# Mutating a minibinder against a short-chain dehydrogenase/reductase

The target is a short-chain dehydrogenase/reductase (SDR) from leotiomyceta.

Target sequence: MPFPYRKVLVLGATSGIGRALASRFIAEGSRVVVVGRRQDRLDDFVAQHGADKAAGFQFDLSRIPDLPAFAARVGAAHPDLDCVLVNQGVQRILDFSKPDTVAMDDVAAEMTVNYLSAVALTRAFLPLLQQKSAPTTLM

Starting binder: FRAILEAAKELGFKVEKIVEAELDGKFTVYVARIRKGGKPPTYLVALYLALDDSEESAELKWEAIEEAVEEIQKLQ

All structures and outcomes here come from a prediction model rather than measurement, so real binding may differ.

## 1. K39R/T42I

K39R/T42I is predicted to improve binding over the starting design. In a binder loop, Lys39 only grazes the target, whereas Arg39 hydrogen bonds to the backbone of target Gln130, Gln131 and Lys132. On the binder's third strand, Ile42 gives up threonine's hydrogen bond to target Thr136 but extends its contact from Leu126 to Leu129 and Gln130. Binder Val69 also picks up target Tyr5.

Either the new hydrogen bonds or the broader nonpolar contact could help, and both mutations are carried forward.

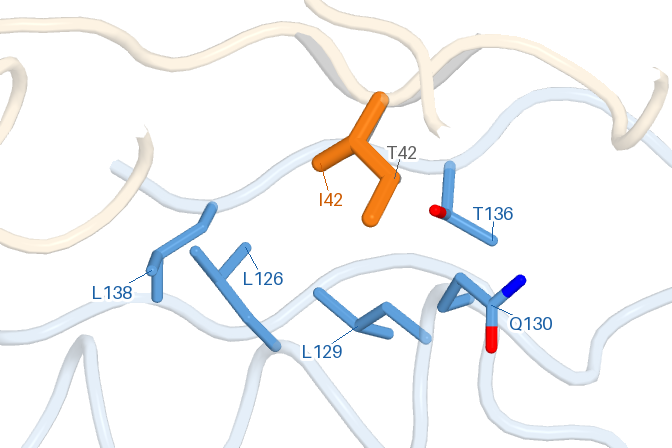
T42I beside target Leu126, Leu129, Gln130 and Thr136, with the old side chain in gray, the new one in orange and target residues in blue. Only one of the repeated predictions is pictured each time, with dashes for its possible hydrogen bonds; a bond that most other predictions lack is treated as absent in the text.

## 2. F1M

A large predicted improvement in binding follows from F1M, which joins the best design so far. Neither phenylalanine nor methionine makes lasting contact with the target from the binder's N-terminus, so the contacts don't explain the gain.

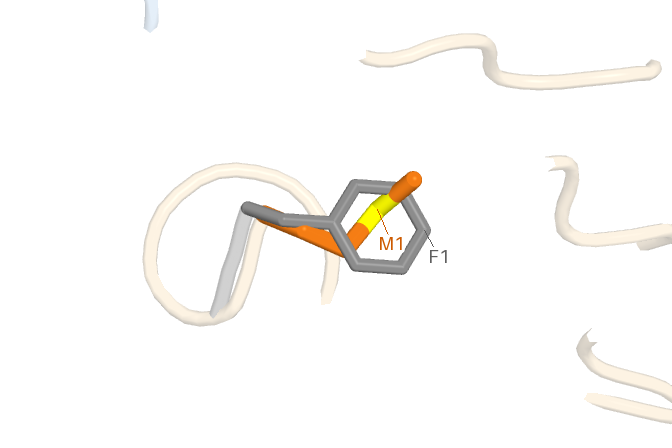
F1M, with no target residue near enough to draw.

## 3. K36R/K61V

K36R/K61V is predicted to impair binding and is dropped. Binder loop residue 36 stays against target Gln130 and gains a backbone hydrogen bond with it. On the binder's second helix, Val61 still touches target Leu21 but cannot make lysine's hydrogen bond to Asn87.

That loss may contribute, as may valine's poor fit to a helix, though neither mutation is tested alone. New contacts from binder Leu51 to target Val90 and binder Ile65 to target Phe25 evidently don't compensate.

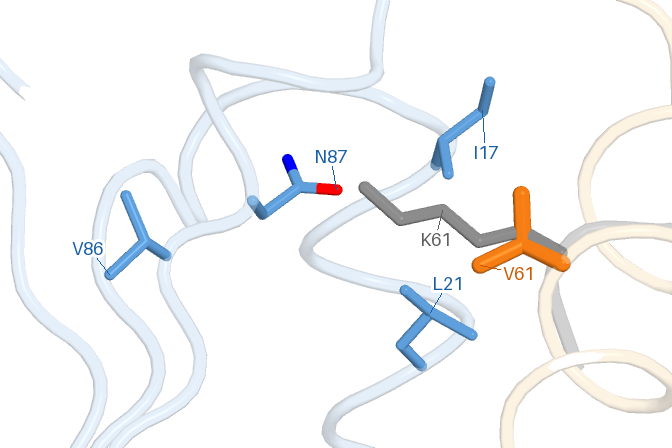
K61V near target Ile17, Leu21, Val86 and Asn87.

## 4. P41I/K61N

With P41I/K61N, predicted binding is severely impaired. Binder Ile41 keeps the backbone hydrogen bond to target Thr136 but loses proline's contact with Pro135. Its loop neighbors suffer too: binder Lys36, Arg39 and Pro40 lose interactions with target Gln130, Gln131 and Pro135, respectively. This suggests that the rigid proline holds the loop in shape.

Meanwhile, binder Asn61 lies against target Ile17 and Leu21 without bonding to Asn87, putting a polar group on a greasy surface. Either mutation could be costly, and neither is kept.

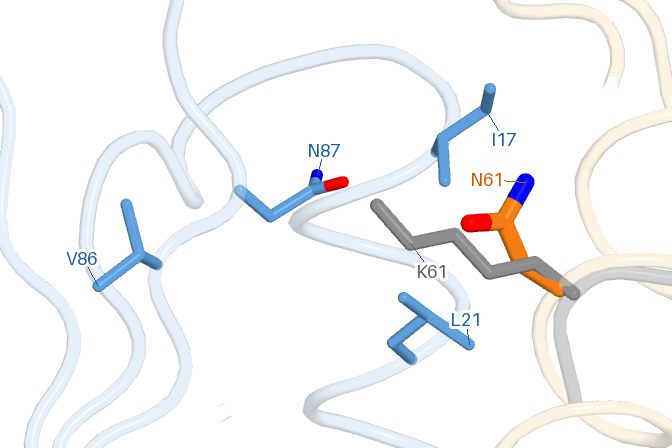
K61N with target Ile17, Leu21, Val86 and Asn87.

## 5. K36N/K61A/W62Y

The triple variant K36N/K61A/W62Y is expected to impair binding, so it is set aside. Binder Asn36 hydrogen bonds to target Gln130, and Tyr62 on the binder's second helix reaches the same target residues as tryptophan. Binder Ala61 retains target Leu21 but loses Asn87.

The salt bridge from binder Glu59 to target Arg24 also goes, as does the contact from binder Val69 to target Phe3. Shrinking two adjacent side chains may seat the helix less well, but no single mutation can be blamed.

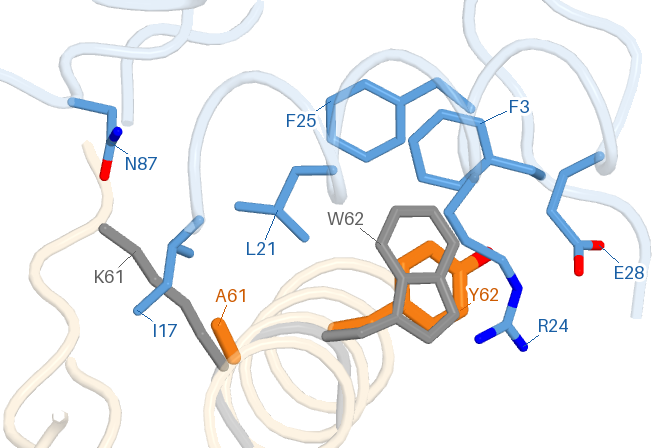
W62Y and K61A among target Phe3, Leu21, Arg24, Phe25, Glu28 and Asn87.

## 6. A3P/V45I

A3P/V45I leaves predicted binding essentially unchanged and is not adopted. Early in the binder's first helix, Pro3 meets target Tyr115 just as alanine does. On the third strand, binder Ile45 preserves valine's backbone pairing with target Leu138 and its contact with Met139. Strand pairing runs through the main chain, so exchanging two branched, strand-friendly residues plausibly matters little.

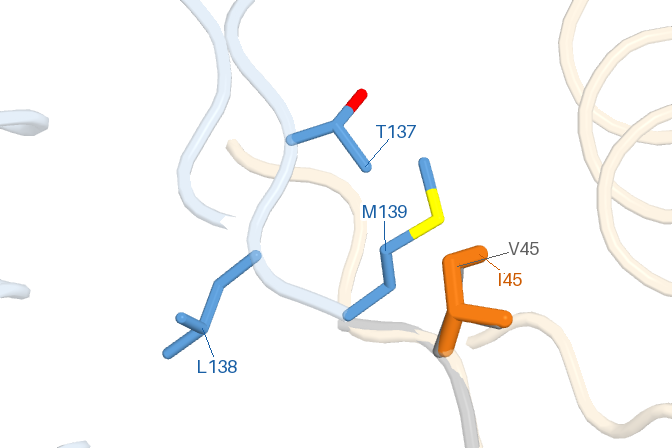
V45I alongside target Thr137, Leu138 and Met139.

## 7. I4Q/L47F/V69I

Binding is predicted to improve with I4Q/L47F/V69I, making this the best design so far. On the binder's third strand, Phe47 reaches target Met139, where leucine has no stable contact. On the second helix, binder Ile69 covers target Phe3, Pro4 and Tyr5 as valine does, with a little more bulk. In the first helix, binder Gln4 largely gives up isoleucine's hold on target Ala118 and Thr122.

Elsewhere, binder Ala7 gains target Val119 and binder Ile65 gains target Phe25. Added nonpolar contact may outweigh the losses, although the credit can't be divided. Binder Lys61 loses its hydrogen bond to target Asn87, so that bond appears dispensable.

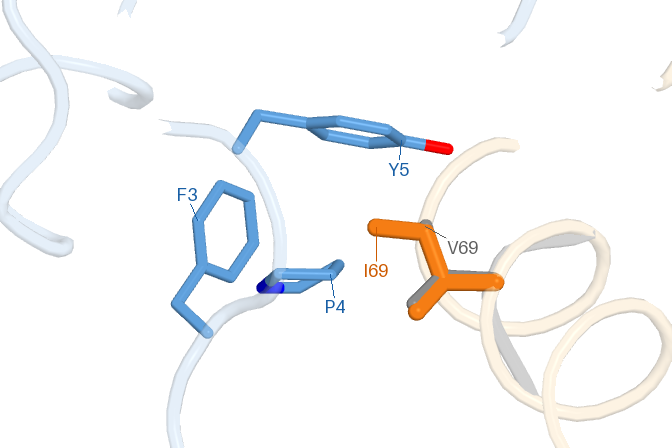
V69I against target Phe3, Pro4 and Tyr5.

## 8. W62Y

On its own, W62Y makes no appreciable difference to predicted binding, and tryptophan stays. Binder Tyr62 holds target Leu21, Arg24, Phe25 and Glu28 but misses Phe3. Binder Glu59 loses its salt bridge to target Arg24, while binder Glu66 is relieved of a close approach to the like-charged target Glu28.

A smaller aromatic ring seems adequate here, which suggests that tyrosine alone does not account for variant 5.

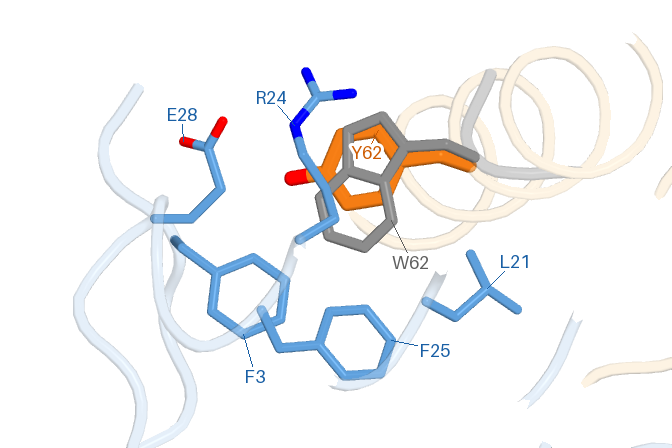
W62Y with target Phe3, Leu21, Arg24, Phe25 and Glu28.

## 9. A3L

Predicted binding holds steady with A3L, which is not retained. Binder Leu3 rests on target Tyr115, as alanine does, and binder Ala7 slips away from target Val119. The larger side chain finds no new partner, which may be why it brings no benefit.

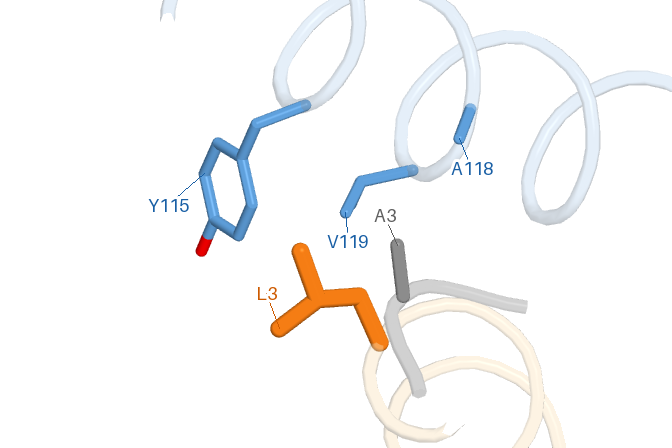
A3L near target Tyr115, Ala118 and Val119.

## 10. I34E/R39T

I34E/R39T is predicted to impair binding and is discarded. On the binder's second strand, Glu34 trades isoleucine's contact with target Leu126 for a hydrogen bond to Gln130. The short binder Thr39 loses arginine's hydrogen bonds to the target backbone at Gln130 through Lys132.

Other contacts shift both ways, with binder Lys36 leaving target Gln130 and binder Gln73 gaining target Pro2 and Pro4. A weaker grip around the end of this target helix is a likely cause, but the two mutations aren't separated.

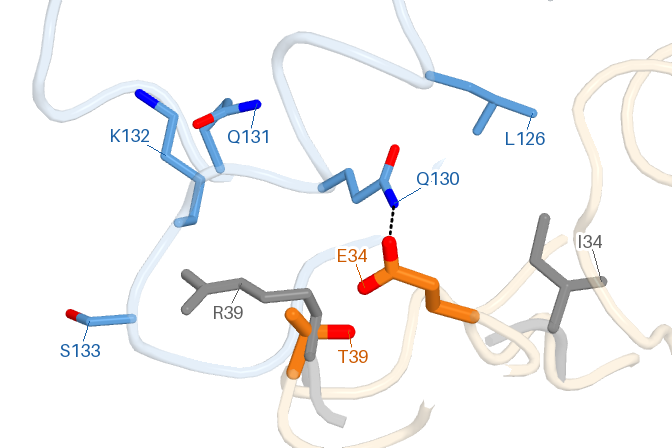
R39T and I34E around target Leu126, Gln130, Gln131 and Lys132.

## 11. I42E/L44R

I42E/L44R greatly impairs binding in the prediction, and the best design so far stands. Both positions lie on the binder's third strand. Glu42 hydrogen bonds to the backbone of target Gln130 but abandons Leu126 and Leu129. Binder Arg44 still touches target Leu138, as leucine does.

The likely trouble is that two charges now sit by a leucine-rich surface, where shedding their water is expensive. Their individual shares are unknown.

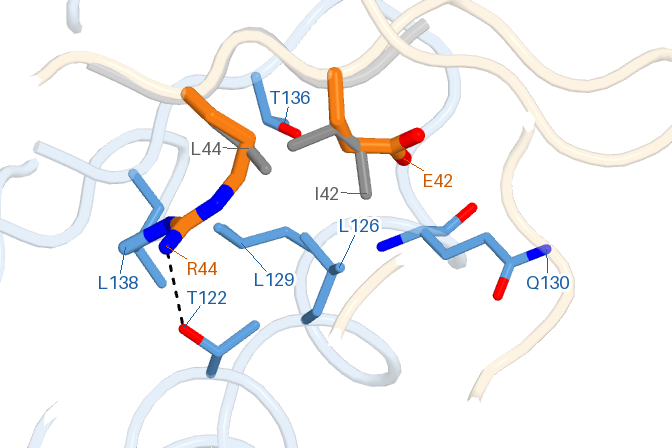
I42E and L44R facing target Thr122, Leu126, Leu129, Gln130 and Leu138.

## 12. L11D

L11D has little effect on predicted binding and is not kept. In the binder's first helix, Leu11 leans on target Arg123 and Leu126, whereas Asp11 forms a salt bridge with Arg123. Binder Ile34 also loses target Leu126, and binder Glu59 loses target Arg24. The new charge pair may roughly repay these losses.

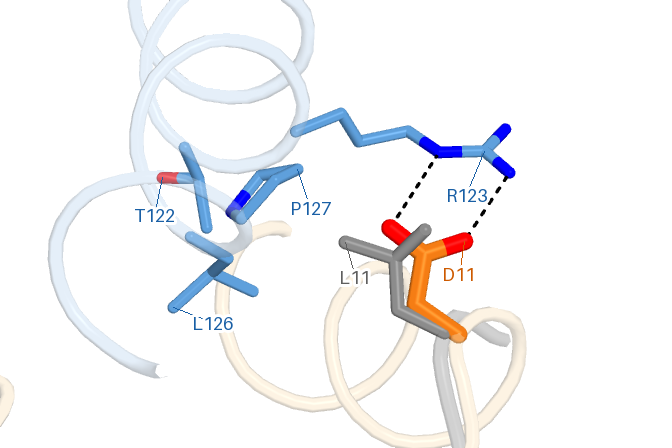
L11D beside target Thr122, Arg123, Leu126 and Pro127.

## 13. R39K

The reversion R39K is predicted to be neutral for binding, so arginine remains. Binder Lys39 merely brushes target Gln130, and the hydrogen bonds to the target backbone disappear. Those bonds look convincing but seem to add little in this design, perhaps because water can satisfy the same groups. That argues against crediting them alone for variant 1 or blaming their loss alone for variant 10.

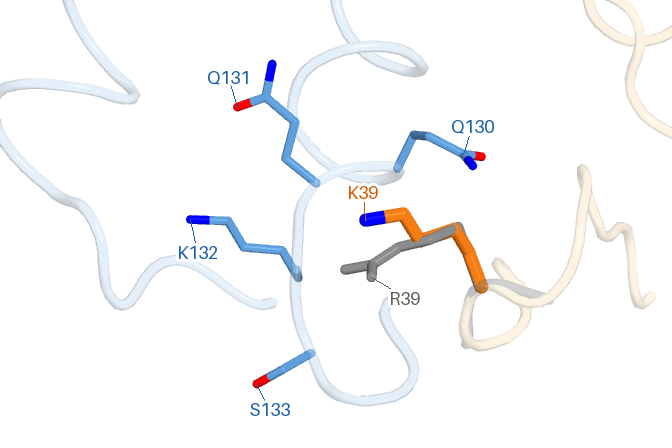
R39K next to target Gln130, Gln131, Lys132 and Ser133.

## 14. E10D/F47M

No clear change in binding is predicted for E10D/F47M, and neither mutation goes forward. Asp10 in the binder's first helix maintains the salt bridge to target Arg123, while binder Met47 takes over phenylalanine's contact with target Met139. Each apparently preserves the chemistry its site needs. Binder Lys61 regains its hydrogen bond to target Asn87 without evident benefit.

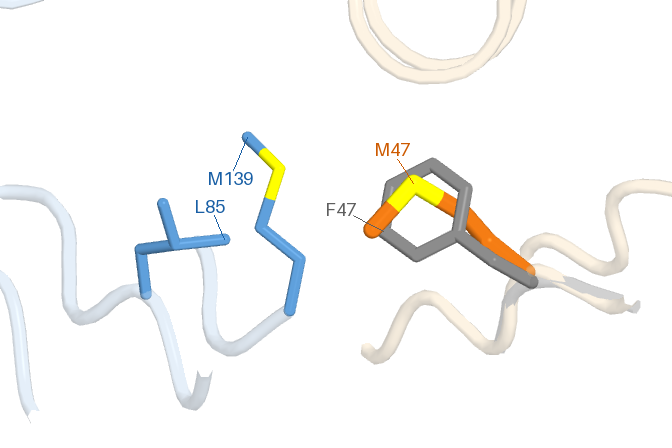
F47M with target Leu85 and Met139.

## 15. K61P/Q73E

K61P/Q73E is predicted to impair binding sharply and is rejected. Binder Pro61 loses lysine's contact with target Leu21, and binder Glu73 loses glutamine's faint contact with the target's N-terminus.

The second helix's other contacts rearrange: binder Trp62 and Ile65 leave target Leu21, Ile65 swaps target Phe25 for Phe3, and binder Leu60 moves onto target Leu21 and Phe25. Proline lacks the backbone NH that a helix needs, so distortion is a plausible cause, although Q73E may contribute.

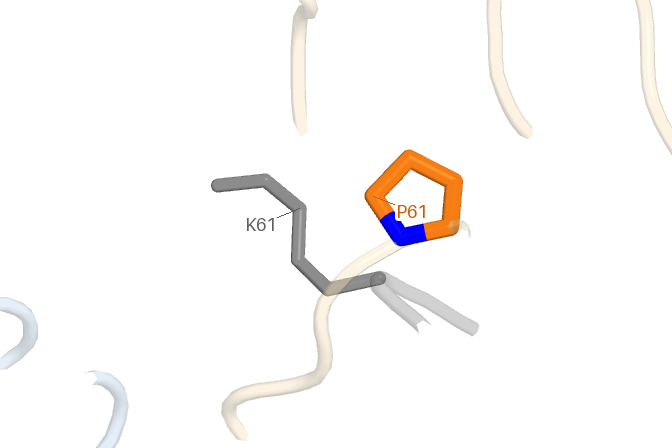
K61P, with the old binder laid onto the new pose and no target residue close enough to draw.

## 16. E66I/Q73V

With E66I/Q73V, expected binding stays about level, and the variant is passed over. On the binder's second helix, Ile66 removes a negative charge near target Glu28 but only skims Phe3. Binder Val73 makes firmer contact with target Met1, and binder Ile65 exchanges target Phe25 for Leu85. The repulsion may be mild to begin with, or these changes may cancel.

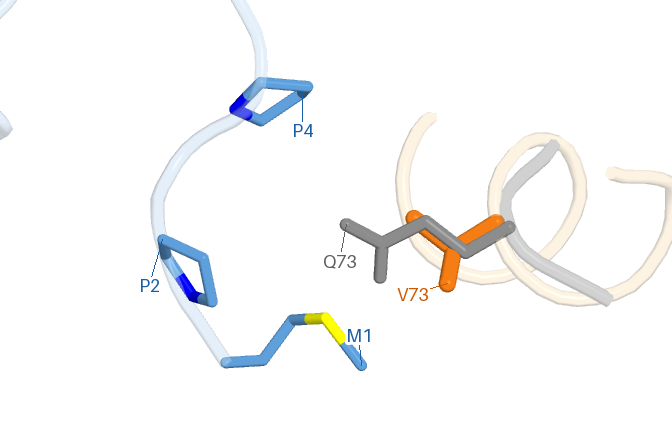
Q73V by target Met1, Pro2 and Pro4.

## 17. A7D

A7D neither improves nor impairs predicted binding noticeably, so alanine is retained. In the binder's first helix, Ala7 sits against target Val119 and Thr122, while Asp7 instead forms a salt bridge with Arg123. Binder Leu11 loses its contact with that arginine. As in variant 12, a charge pair seems to replace nonpolar contact without bettering it.

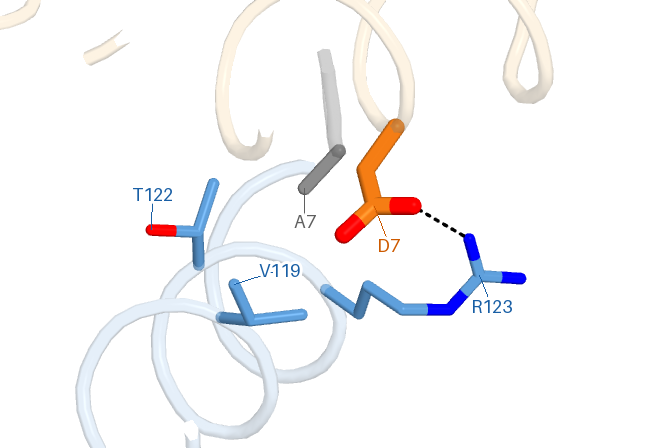
A7D near target Val119, Thr122 and Arg123.

## 18. L23E/I42T

L23E/I42T is predicted to bind about as well as the best design so far and does not replace it. Position 23, on the binder's first strand, has no consistent target contact with either side chain. Binder Thr42 keeps target Leu126, loses Leu129 and Gln130, and recovers its hydrogen bond to Thr136. The trade looks roughly even, so isoleucine alone is not a safe explanation for variant 1 either.

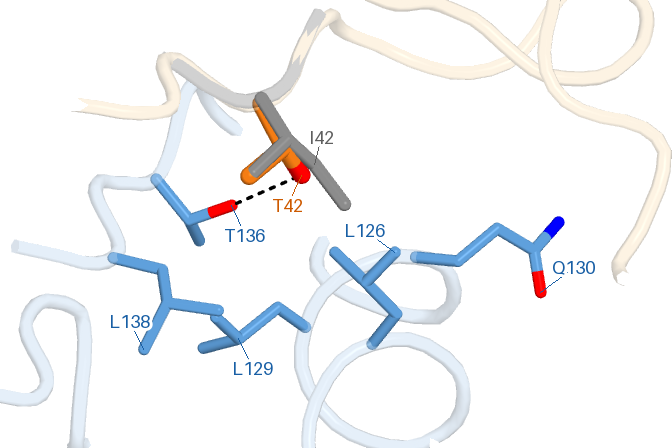
I42T among target Leu126, Leu129, Gln130 and Thr136.

## 19. I42V

Predicted binding is much the same with I42V, and isoleucine stays. Binder Val42 no longer reaches target Gln130 but still meets Leu126 and Leu129, which appears to be enough.

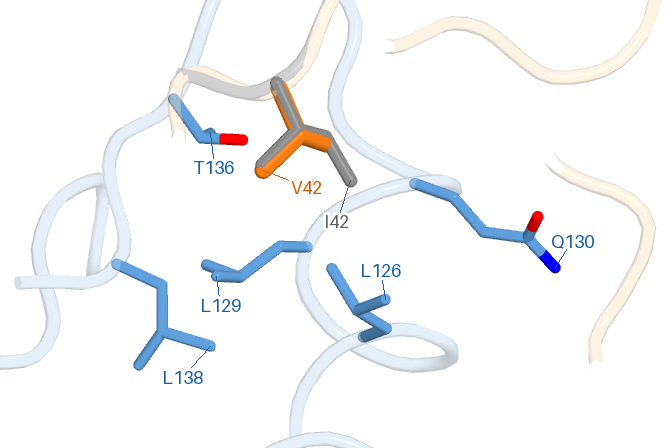
I42V among target Leu126, Leu129, Gln130 and Thr136.

## The best design and what the target wants

The best design overall is variant 7, which carries F1M/I4Q/K39R/T42I/L47F/V69I and is predicted to bind far better than the start, with a confidently modelled interface.

Final binder: MRAQLEAAKELGFKVEKIVEAELDGKFTVYVARIRKGGRPPIYLVAFYLALDDSEESAELKWEAIEEAIEEIQKLQ

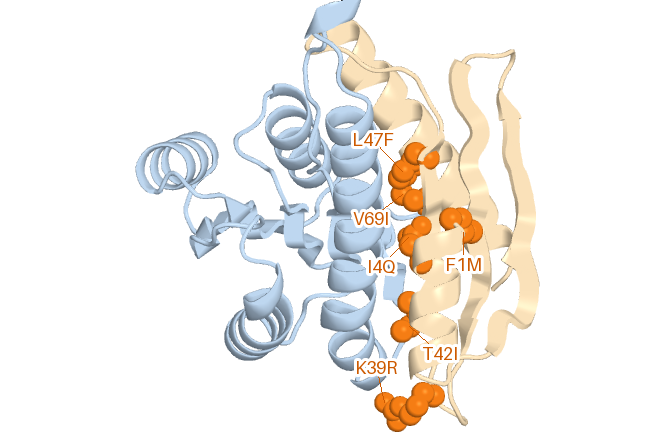
The final complex, with the target in pale blue, the binder in pale orange and side chains that differ from the start as orange spheres.

The predictions favor a binder that pairs its backbone, through Pro41, Tyr43 and Val45, with target Thr136 and Leu138. Beside that pairing, they favor uncharged side chains at binder positions 34, 42 and 44, facing target Leu126, Leu129 and Leu138. Isoleucine, valine or threonine serves at binder position 42, arginine or lysine at 39, and phenylalanine or methionine at 47, against target Met139.

On the binder's second helix, they favor an aromatic residue at 62 and nonpolar residues at 65 and 69, covering target Phe3, Leu21 and Phe25. Binder Lys61 is best left alone: every variant replacing it fares worse, though always alongside other mutations. On the first helix, either acidic residue at binder position 10 pairs with target Arg123, and extra acids nearby bring no net gain. Methionine is favored over phenylalanine at binder position 1, for reasons the contacts don't show.

The changes to avoid, judging from variants with paired mutations, are charges facing the target's leucine patch, proline within the binder's second helix, and loss of the binder's loop proline at 41.